The starting design is a nanobody that sits mainly by its CDR2 against a Bacillota protein, the antitoxin SocA-like Panacea domain-containing protein. All structures and effects described here are model predictions, untested by experiment.

Target sequence: MYSAKELSKYIINKCTIDEEYISNLQLQKILFYIQEYYLKKEKRAIFADEIYAWQFGPVVPEVYYEFCGYGAMPIYNEYNVEIDNEDRRIIDNIIEAKRAMKPWQLVEETHKKNGAWDRVYNQGRGNKQLIPIEYIEEY

Starting nanobody: QLQLVESGGGLVQAGGSMRLSCAASGSIEDIPMGWHRQAPGKQRELVAAIAGEEMLYDDSVKGRFTISRDNTKNTVYLQMNSLKVEDTAVYYCARLSFSSPGKPTYWGQGTQVTVSS

Co-folded model of the target and the binder:
């Protein structure tokens, strides 16, 4: 199991080396989809950090604030983070698929009706509330 | 009904900067807001959006444009730097839908931005 910060640094490193840079918003959605994959397919969390329902979709706040200093700039930095070979193959596929999407399409996808985010966000009434991992696994 | 009025457009040389403003008739504090643009012969496209603490940018403007807002003035801004001829368009301020951020609920009238070489 990794921290969300370790995974975010791995994601950023891969995108930097590939010269396909991402923003903080894209990073947050990619983290969510990685966790969703593991909860649904592997029946386990890949990171323990909690995910919250923000207006533009799921967010890990500690990671968001780590990279918010980039503002409008894409994030580009190199990191040395060790990821198991089996996890790396899964995570790389998710990164490559999701970073190719337009940022607003990622937001729309995470906003799907009756999905984990939508159930918590509840048309604004659940803004910045915790998304239970059970919701991410089931919906 | 929320009214949106854009201002700040005009003519600018390539490489220059320009700041657009969008004054809203009411509170925008908890409302997702965005800037779209429509170039001649093109469809209207989302350029940047702001909701809460989050900002979203299209890949074509990432690193050059900055969206911000002043909730006390009910105003959304688009700071445009390193302008290119390809940025020439009518720019529209919009209130975005939570379910479809690329498909706004309300539009402003638009402000023309022309970038000359």
């Amino acid at each position: 199991m990794y921290s969300a910060k370790e995974l975010s640094k791995y994601i950023i490193n891969k995108c930097t080396i590939d010269e396909e840079y991402i923003s903080n918003l894209q990073l947050q959605k990619i983290l969510f989809y990685i966790q969703e994959y593991y909860l649904k397919k592997e029946k386990r969390a890949i990171f323990a950090d909690e995910i919250y329902a923000w207006q533009f979709g799921p967010v890990v706040p500690e990671v968001y604030y780590e990279f918010c200093g980039y503002g409008a700039m894409p994030i580009y930095n190199e990191y040395n983070v060790e990821i198991d070979n089996e996890d790396r193959r899964i995570i790389d596929n998710i990164i490559e698929a999701k970073r190719a999407m337009k940022p607003w399409q990622l937001v729309e996808e995470t906003h799907k009706k009756n999905g984990a985010w939508d159930r918590v966000y509840n048309q604004g009434r659940g803004n910045k509330q915790l998304i239970p991992i059970e919701y991410i696994e089931e919906y | 009904q929320l009214q949106l009025v854009e201002s700040g457009g005009g003519l600018v040389q390539a490489g220059g900067s320009m700041r657009l403003s969008c004054a809203a008739s009411g509170s925008i504090e908890d409302i997702p807001m965005g800037w779209h643009r429509q170039a001649p012969g093109k469809q209207r496209e989302l350029v940047a959006a702001i909701a809460g603490e989050e900002m979203l940018y299209d890949d074509s403007v990432k690193g050059r444009f900055t969206i911000s807002r002043d909730n006390t003035k009910n105003t959304v801004y688009l700071q445009m730097n390193s302008l290119k001829v390809e940025d020439t368009a009518v720019y529209y301020c919009a209130r975005l839908s939570f379910s479809s951020p690329g498909k706004p609920t309300y539009w402003g009238q638009g402000t023309q931005v022309t970038v000359s070489s």

Residues are numbered sequentially along each chain, with no antibody scheme. In the binder's CDR2, A49 and A51 rest on target F56, E53 and E54 form salt bridges with target K128 and K29 respectively, and L56 lies against target L25, P103 and W104. CDR1 reaches target Q55, CDR3 meets target Q55 and E108, and the framework adds contacts at target Q26, A72, P74 and W104. Each round is compared with the reference, the best design up to that point.

Round 1 makes E54V in CDR2 and F98Y in CDR3, and predicted affinity falls sharply. In the reference, binder E54 pairs with target K29 and hydrogen-bonds to the backbone of target F56, neither of which a valine side chain can do. Binder F98, which rests on target Q55, gains a hydroxyl. The variant has no reliable modelled pose, so the lost carboxylate is only a plausible cause. Both substitutions are dropped.

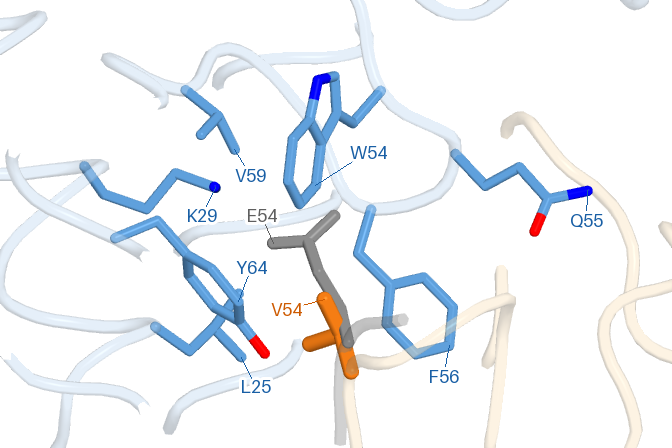
E54V near target K29, W54 and F56, with the old side chain in gray, the new one in orange and target residues in blue. Dashes in these pictures mark polar contacts in a single prediction; the text counts only contacts that most of the models share.

Round 2 pairs D30R in CDR1 with S100G in CDR3, for a large fall in predicted affinity. The backbone of binder D30 hydrogen-bonds to target Q55, whereas the arginine merely grazes it. Binder position 100 stays marginal, brushing target E108 and now H111. Binder E53 also loses its packing on target W54, while binder L56 picks up target F56. A long, positive side chain may unsettle CDR1, but the two effects are not separated. The reference stays.

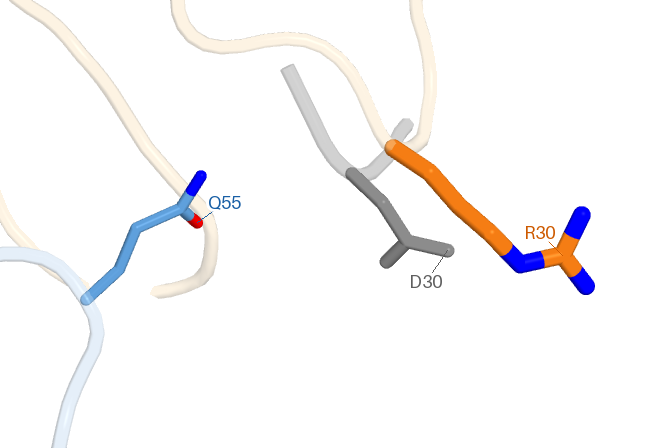
D30R beside target Q55.

Round 3 introduces D30G in CDR1 and A51G in CDR2, and predicted affinity rises. Binder G30 keeps the backbone hydrogen bond to target Q55, which needs no side chain. Without its methyl group, binder position 51 only skims target Q55 and F56, but binder P32 now settles on both. Binder E54 trades its hydrogen bond to target F56 for contact with target L25. The smaller residues may let CDR1 sit closer, and both are carried forward.

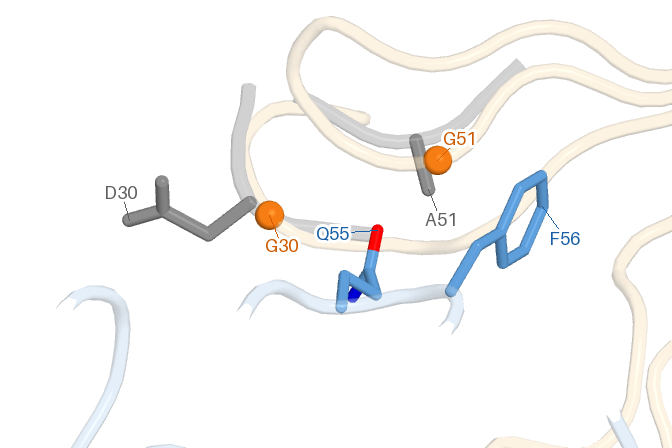
A51G and D30G with target Q55 and F56.

With P32L in CDR1 and E54V in CDR2, round 4 sends predicted affinity steeply down. The substitutions remove the proline lying on target Q55 and F56 and the glutamate paired with target K29. No trustworthy pose emerges to show the new contacts. Either loss could be responsible, though E54V is shared with round 1, and neither substitution is kept.

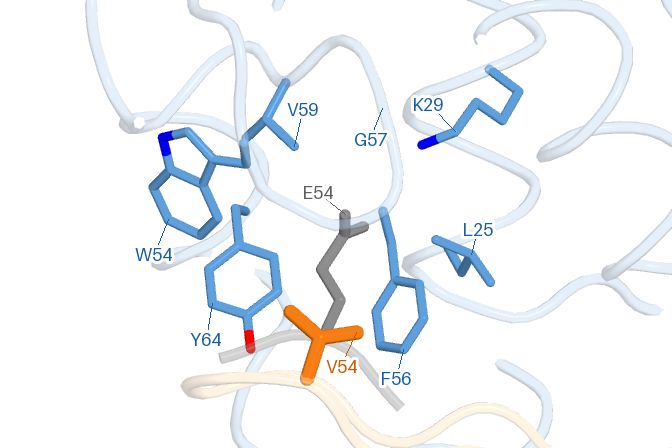
E54V among target L25, K29, W54 and F56.

Round 5 changes two CDR2 residues, E53V and L56K, and predicted affinity falls far below the reference. Valine cannot reproduce binder E53's salt bridge to target K128 or its hydrogen bond to target Y65. Lysine brings a charge to where binder L56 meets the nonpolar target residues L25, P103 and W104. Burying that charge is probably costly, but the variant cannot be placed with confidence, and the pair is set aside.

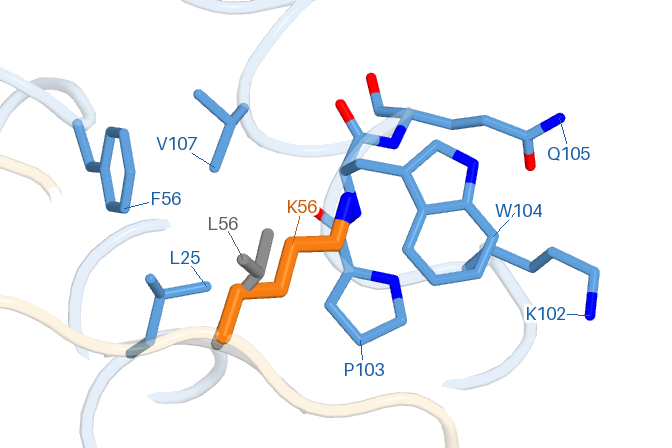
L56K, laid onto the earlier design's pose, near target L25, P103 and W104.

Round 6 brings G52D in CDR2 and P101G in CDR3, which raise predicted affinity. Binder D52 retains the backbone hydrogen bond to target Q55, packs against that residue and adds a hydrogen bond to target N127, whose amide suits a carboxylate. Binder G101 gives up the proline's contact with target V107. Elsewhere, binder F98 reaches target H111 and CDR2 gains packing on target K128 and Y64, while hydrogen bonds to target Y65 and Q26 disappear. The aspartate looks the likelier contributor, and both substitutions join the reference.

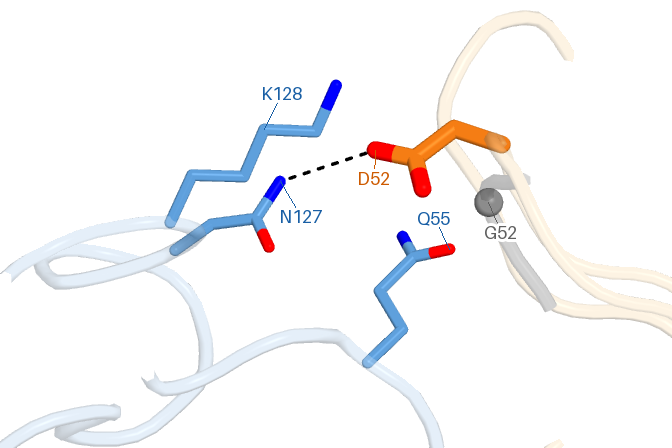
G52D with target Q55, N127 and K128.

In round 7, the CDR2 substitutions A49M and L56V lower predicted affinity. Methionine lies on target F56 as alanine does, finding no new partner. Valine keeps target W104 and touches target F56 and P103, but loses target L25. The shorter, branched side chain may fill this hydrophobic patch less well than leucine, or methionine may crowd it. The reference is unchanged.

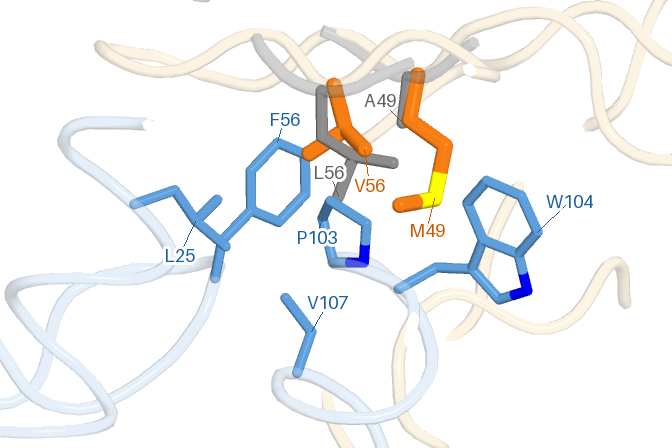
L56V and A49M with target L25, F56, P103 and W104.

Round 8 tries G51P in CDR2 with L96F in CDR3, and predicted affinity drops heavily. In the reference, binder G51 lies just off target Q55 and F56, and binder L96 rests on target W104. Proline restricts the backbone and could distort the CDR2 turn that follows it, although there is no dependable pose to confirm this. The variant is discarded.

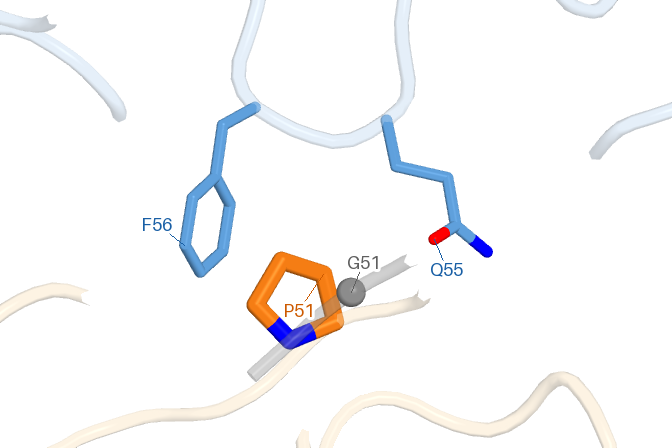
G51P next to target Q55 and F56.

Round 9 alters CDR3 with L96F, S100G and K103T, and predicted affinity goes up. Binder G100 makes a backbone hydrogen bond to target D118 where serine has no stable contact, perhaps because glycine lets the loop turn more freely. Binder F96 loses the leucine's hold on target W104, and binder position 103 has no lasting partner before or after. All three are kept, with the credit unresolved. That L96F is tolerated here points to G51P as the problem in round 8.

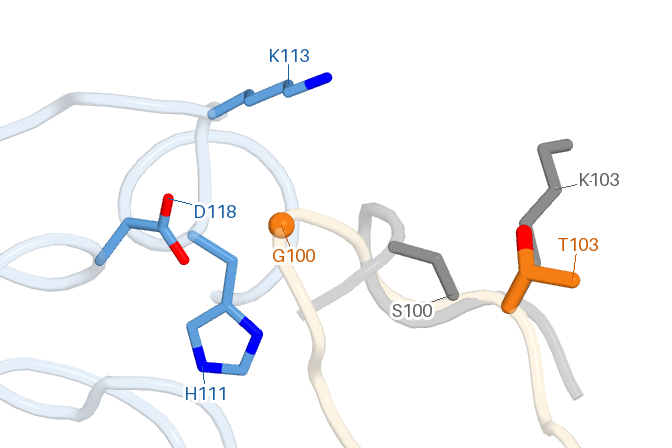
S100G and K103T with target H111, K113 and D118.

Round 10 combines D52G and M55I in CDR2, and predicted affinity falls. Glycine preserves the backbone bond to target Q55 but gives up the packing there and the hydrogen bond to target N127. Isoleucine firms up the methionine's faint contact with target A72. Binder E54 regains its salt bridge to target K29, missing from the current reference, while binder L56 leaves target F56. Together with round 6, this suggests that the aspartate matters, and the reference stands.

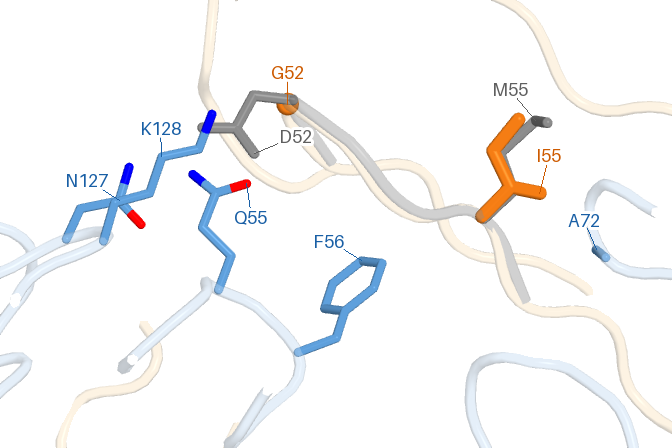
D52G and M55I with target Q55, A72 and N127.

Round 11 tests D52M in CDR2 and G101N in CDR3, and the fall in predicted affinity is large. Methionine keeps both interactions with target Q55 but loses the bond to target N127, so bulk seems a poor replacement for the carboxylate. Binder N101 only brushes target E108, yet may constrain CDR3, where F98 loses target Q55. Binder K62 also leaves target M73. The salt bridge to target K29 returns without rescuing the variant, and neither substitution is retained.

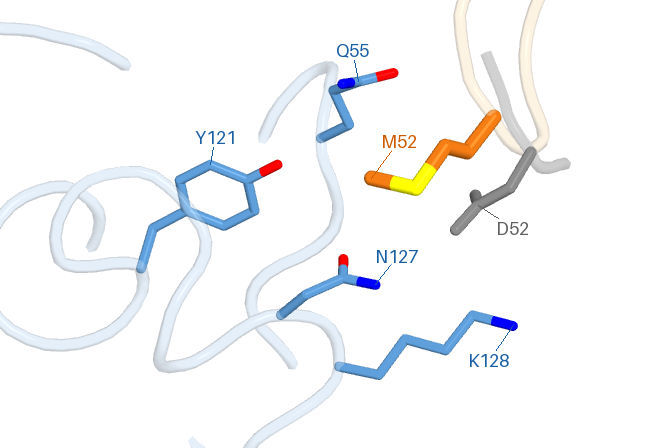
D52M near target Q55, Y121, N127 and K128.

Round 12 makes P32N in CDR1 and E54V in CDR2, and predicted affinity plunges. The reference has binder P32 on target Q55 and binder E54 against target W54, F56 and Y64, while the variant finds no convincing pose and is dropped. Since this reference lacks the salt bridge to target K29, the glutamate's reach among those rings may matter as well as its charge, though losing the proline could also explain the result.

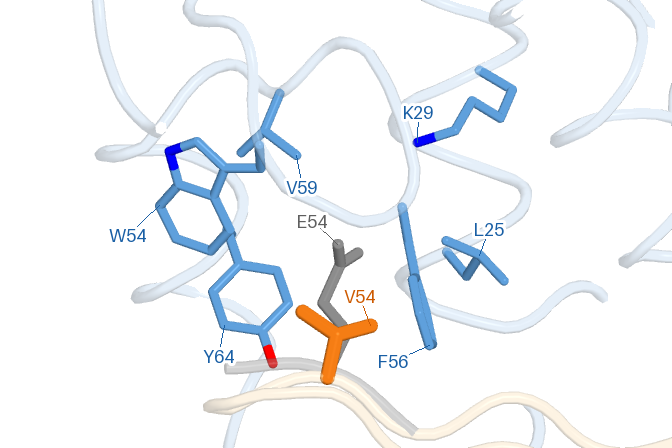
E54V with target K29, W54, F56 and Y64.

Round 13 joins M55I in CDR2 to P104Y in CDR3, giving a rise in predicted affinity. Binder I55 again sits on target A72, which methionine only grazes. Binder P32 recovers target F56, and binder E54 recovers target L25 and K29. In exchange, binder L56 leaves target F56, and the polar links from binder D58 and G100 to target K102 and D118 are lost. Neither proline nor tyrosine at binder position 104 engages the target steadily, so contacts do not explain its part. Both substitutions enter the reference.

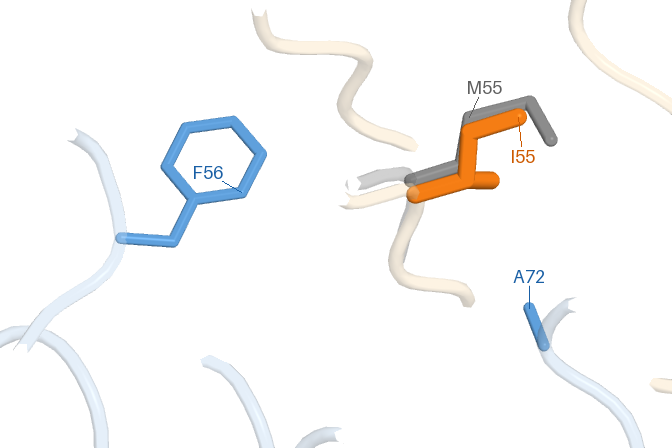
M55I beside target F56 and A72.

In round 14, P32A in CDR1 and E53I in CDR2 leave predicted affinity about level. Alanine covers target Q55 and F56 as proline does. Isoleucine loses the salt bridge to target K128 and the backbone bond to target Y64, but packs against both and against target W54. Nonpolar contact may make up for the polar losses, which also casts suspicion on L56K in round 5. The reference is retained.

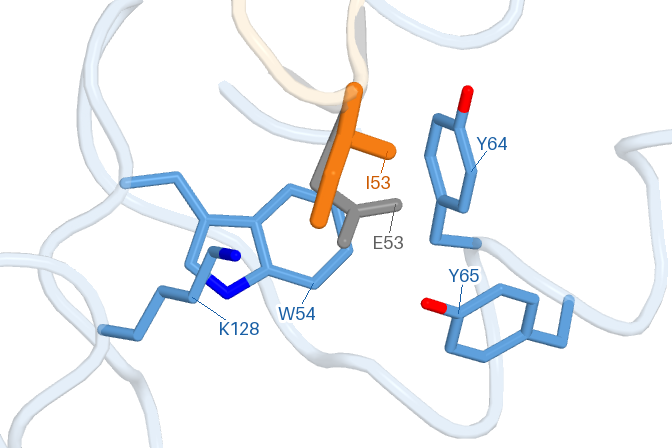
E53I among target W54, Y64, Y65 and K128.

Round 15 makes F98I, G100S and T103I in CDR3, and predicted affinity hardly moves. Binder I98 keeps target Q55, H111 and Y121 and adds target W117, but loses the ring's contacts with target F56 and W104. Binder S100 now hydrogen-bonds to target D118, and binder I103 lies on target W104 and H111. Meanwhile, binder S99 lets go of target Q123, and binder D52 loses a salt bridge to target K128. Gains and losses appear to cancel, and the substitutions are not adopted.

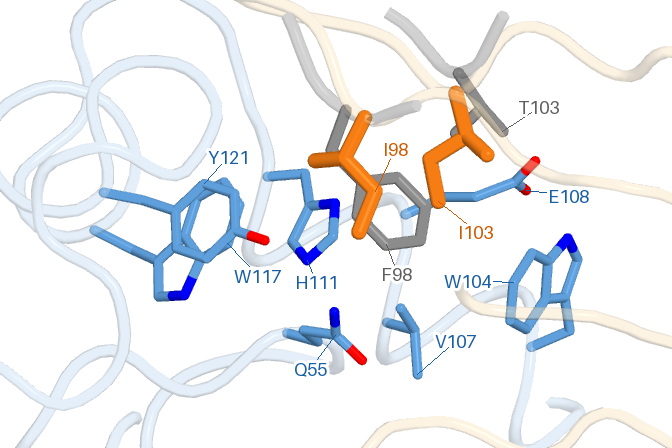
F98I and T103I with target Q55, W104, H111, W117 and Y121.

The best design is the one from round 13, carrying D30G, A51G, G52D, M55I, L96F, S100G, P101G, K103T and P104Y. Its predicted affinity is far above that of the start, and its interface is modelled with confidence.

Final sequence: QLQLVESGGGLVQAGGSMRLSCAASGSIEGIPMGWHRQAPGKQRELVAAIGDEEILYDDSVKGRFTISRDNTKNTVYLQMNSLKVEDTAVYYCARFSFSGGGTYTYWGQGTQVTVSS

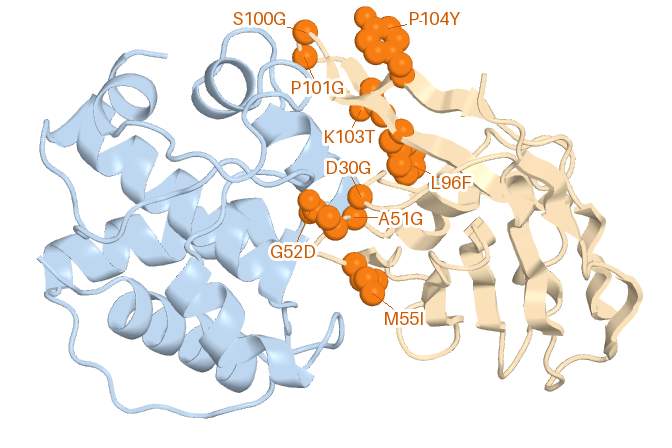
The whole final complex, with the target in pale blue, the binder in pale orange and side chains that differ from the start as orange spheres.

Against this target, the predictions favor a CDR2 that runs from acidic to hydrophobic. They prefer aspartate at binder position 52, facing target Q55, N127 and K128, and glutamate at 54, reaching past target W54, F56 and Y64 to K29. Binder position 53 appears to accept glutamate or isoleucine. On the nonpolar side, binder I55 covers target A72, and binder L56 fits target L25, P103 and W104.

Around that core, the favored binder has glycines at 30 and 51 and a compact proline or alanine at 32, against target Q55 and F56. CDR3 seems more permissive, with a hydrophobic residue at binder position 98 meeting target H111 and Y121. The predictions argue most consistently against E54V and against replacing binder D52, and they also disfavor G51P, L56K, D30R and the A49M and L56V pair. Every substitution is tested in company, so each single-position preference remains an inference.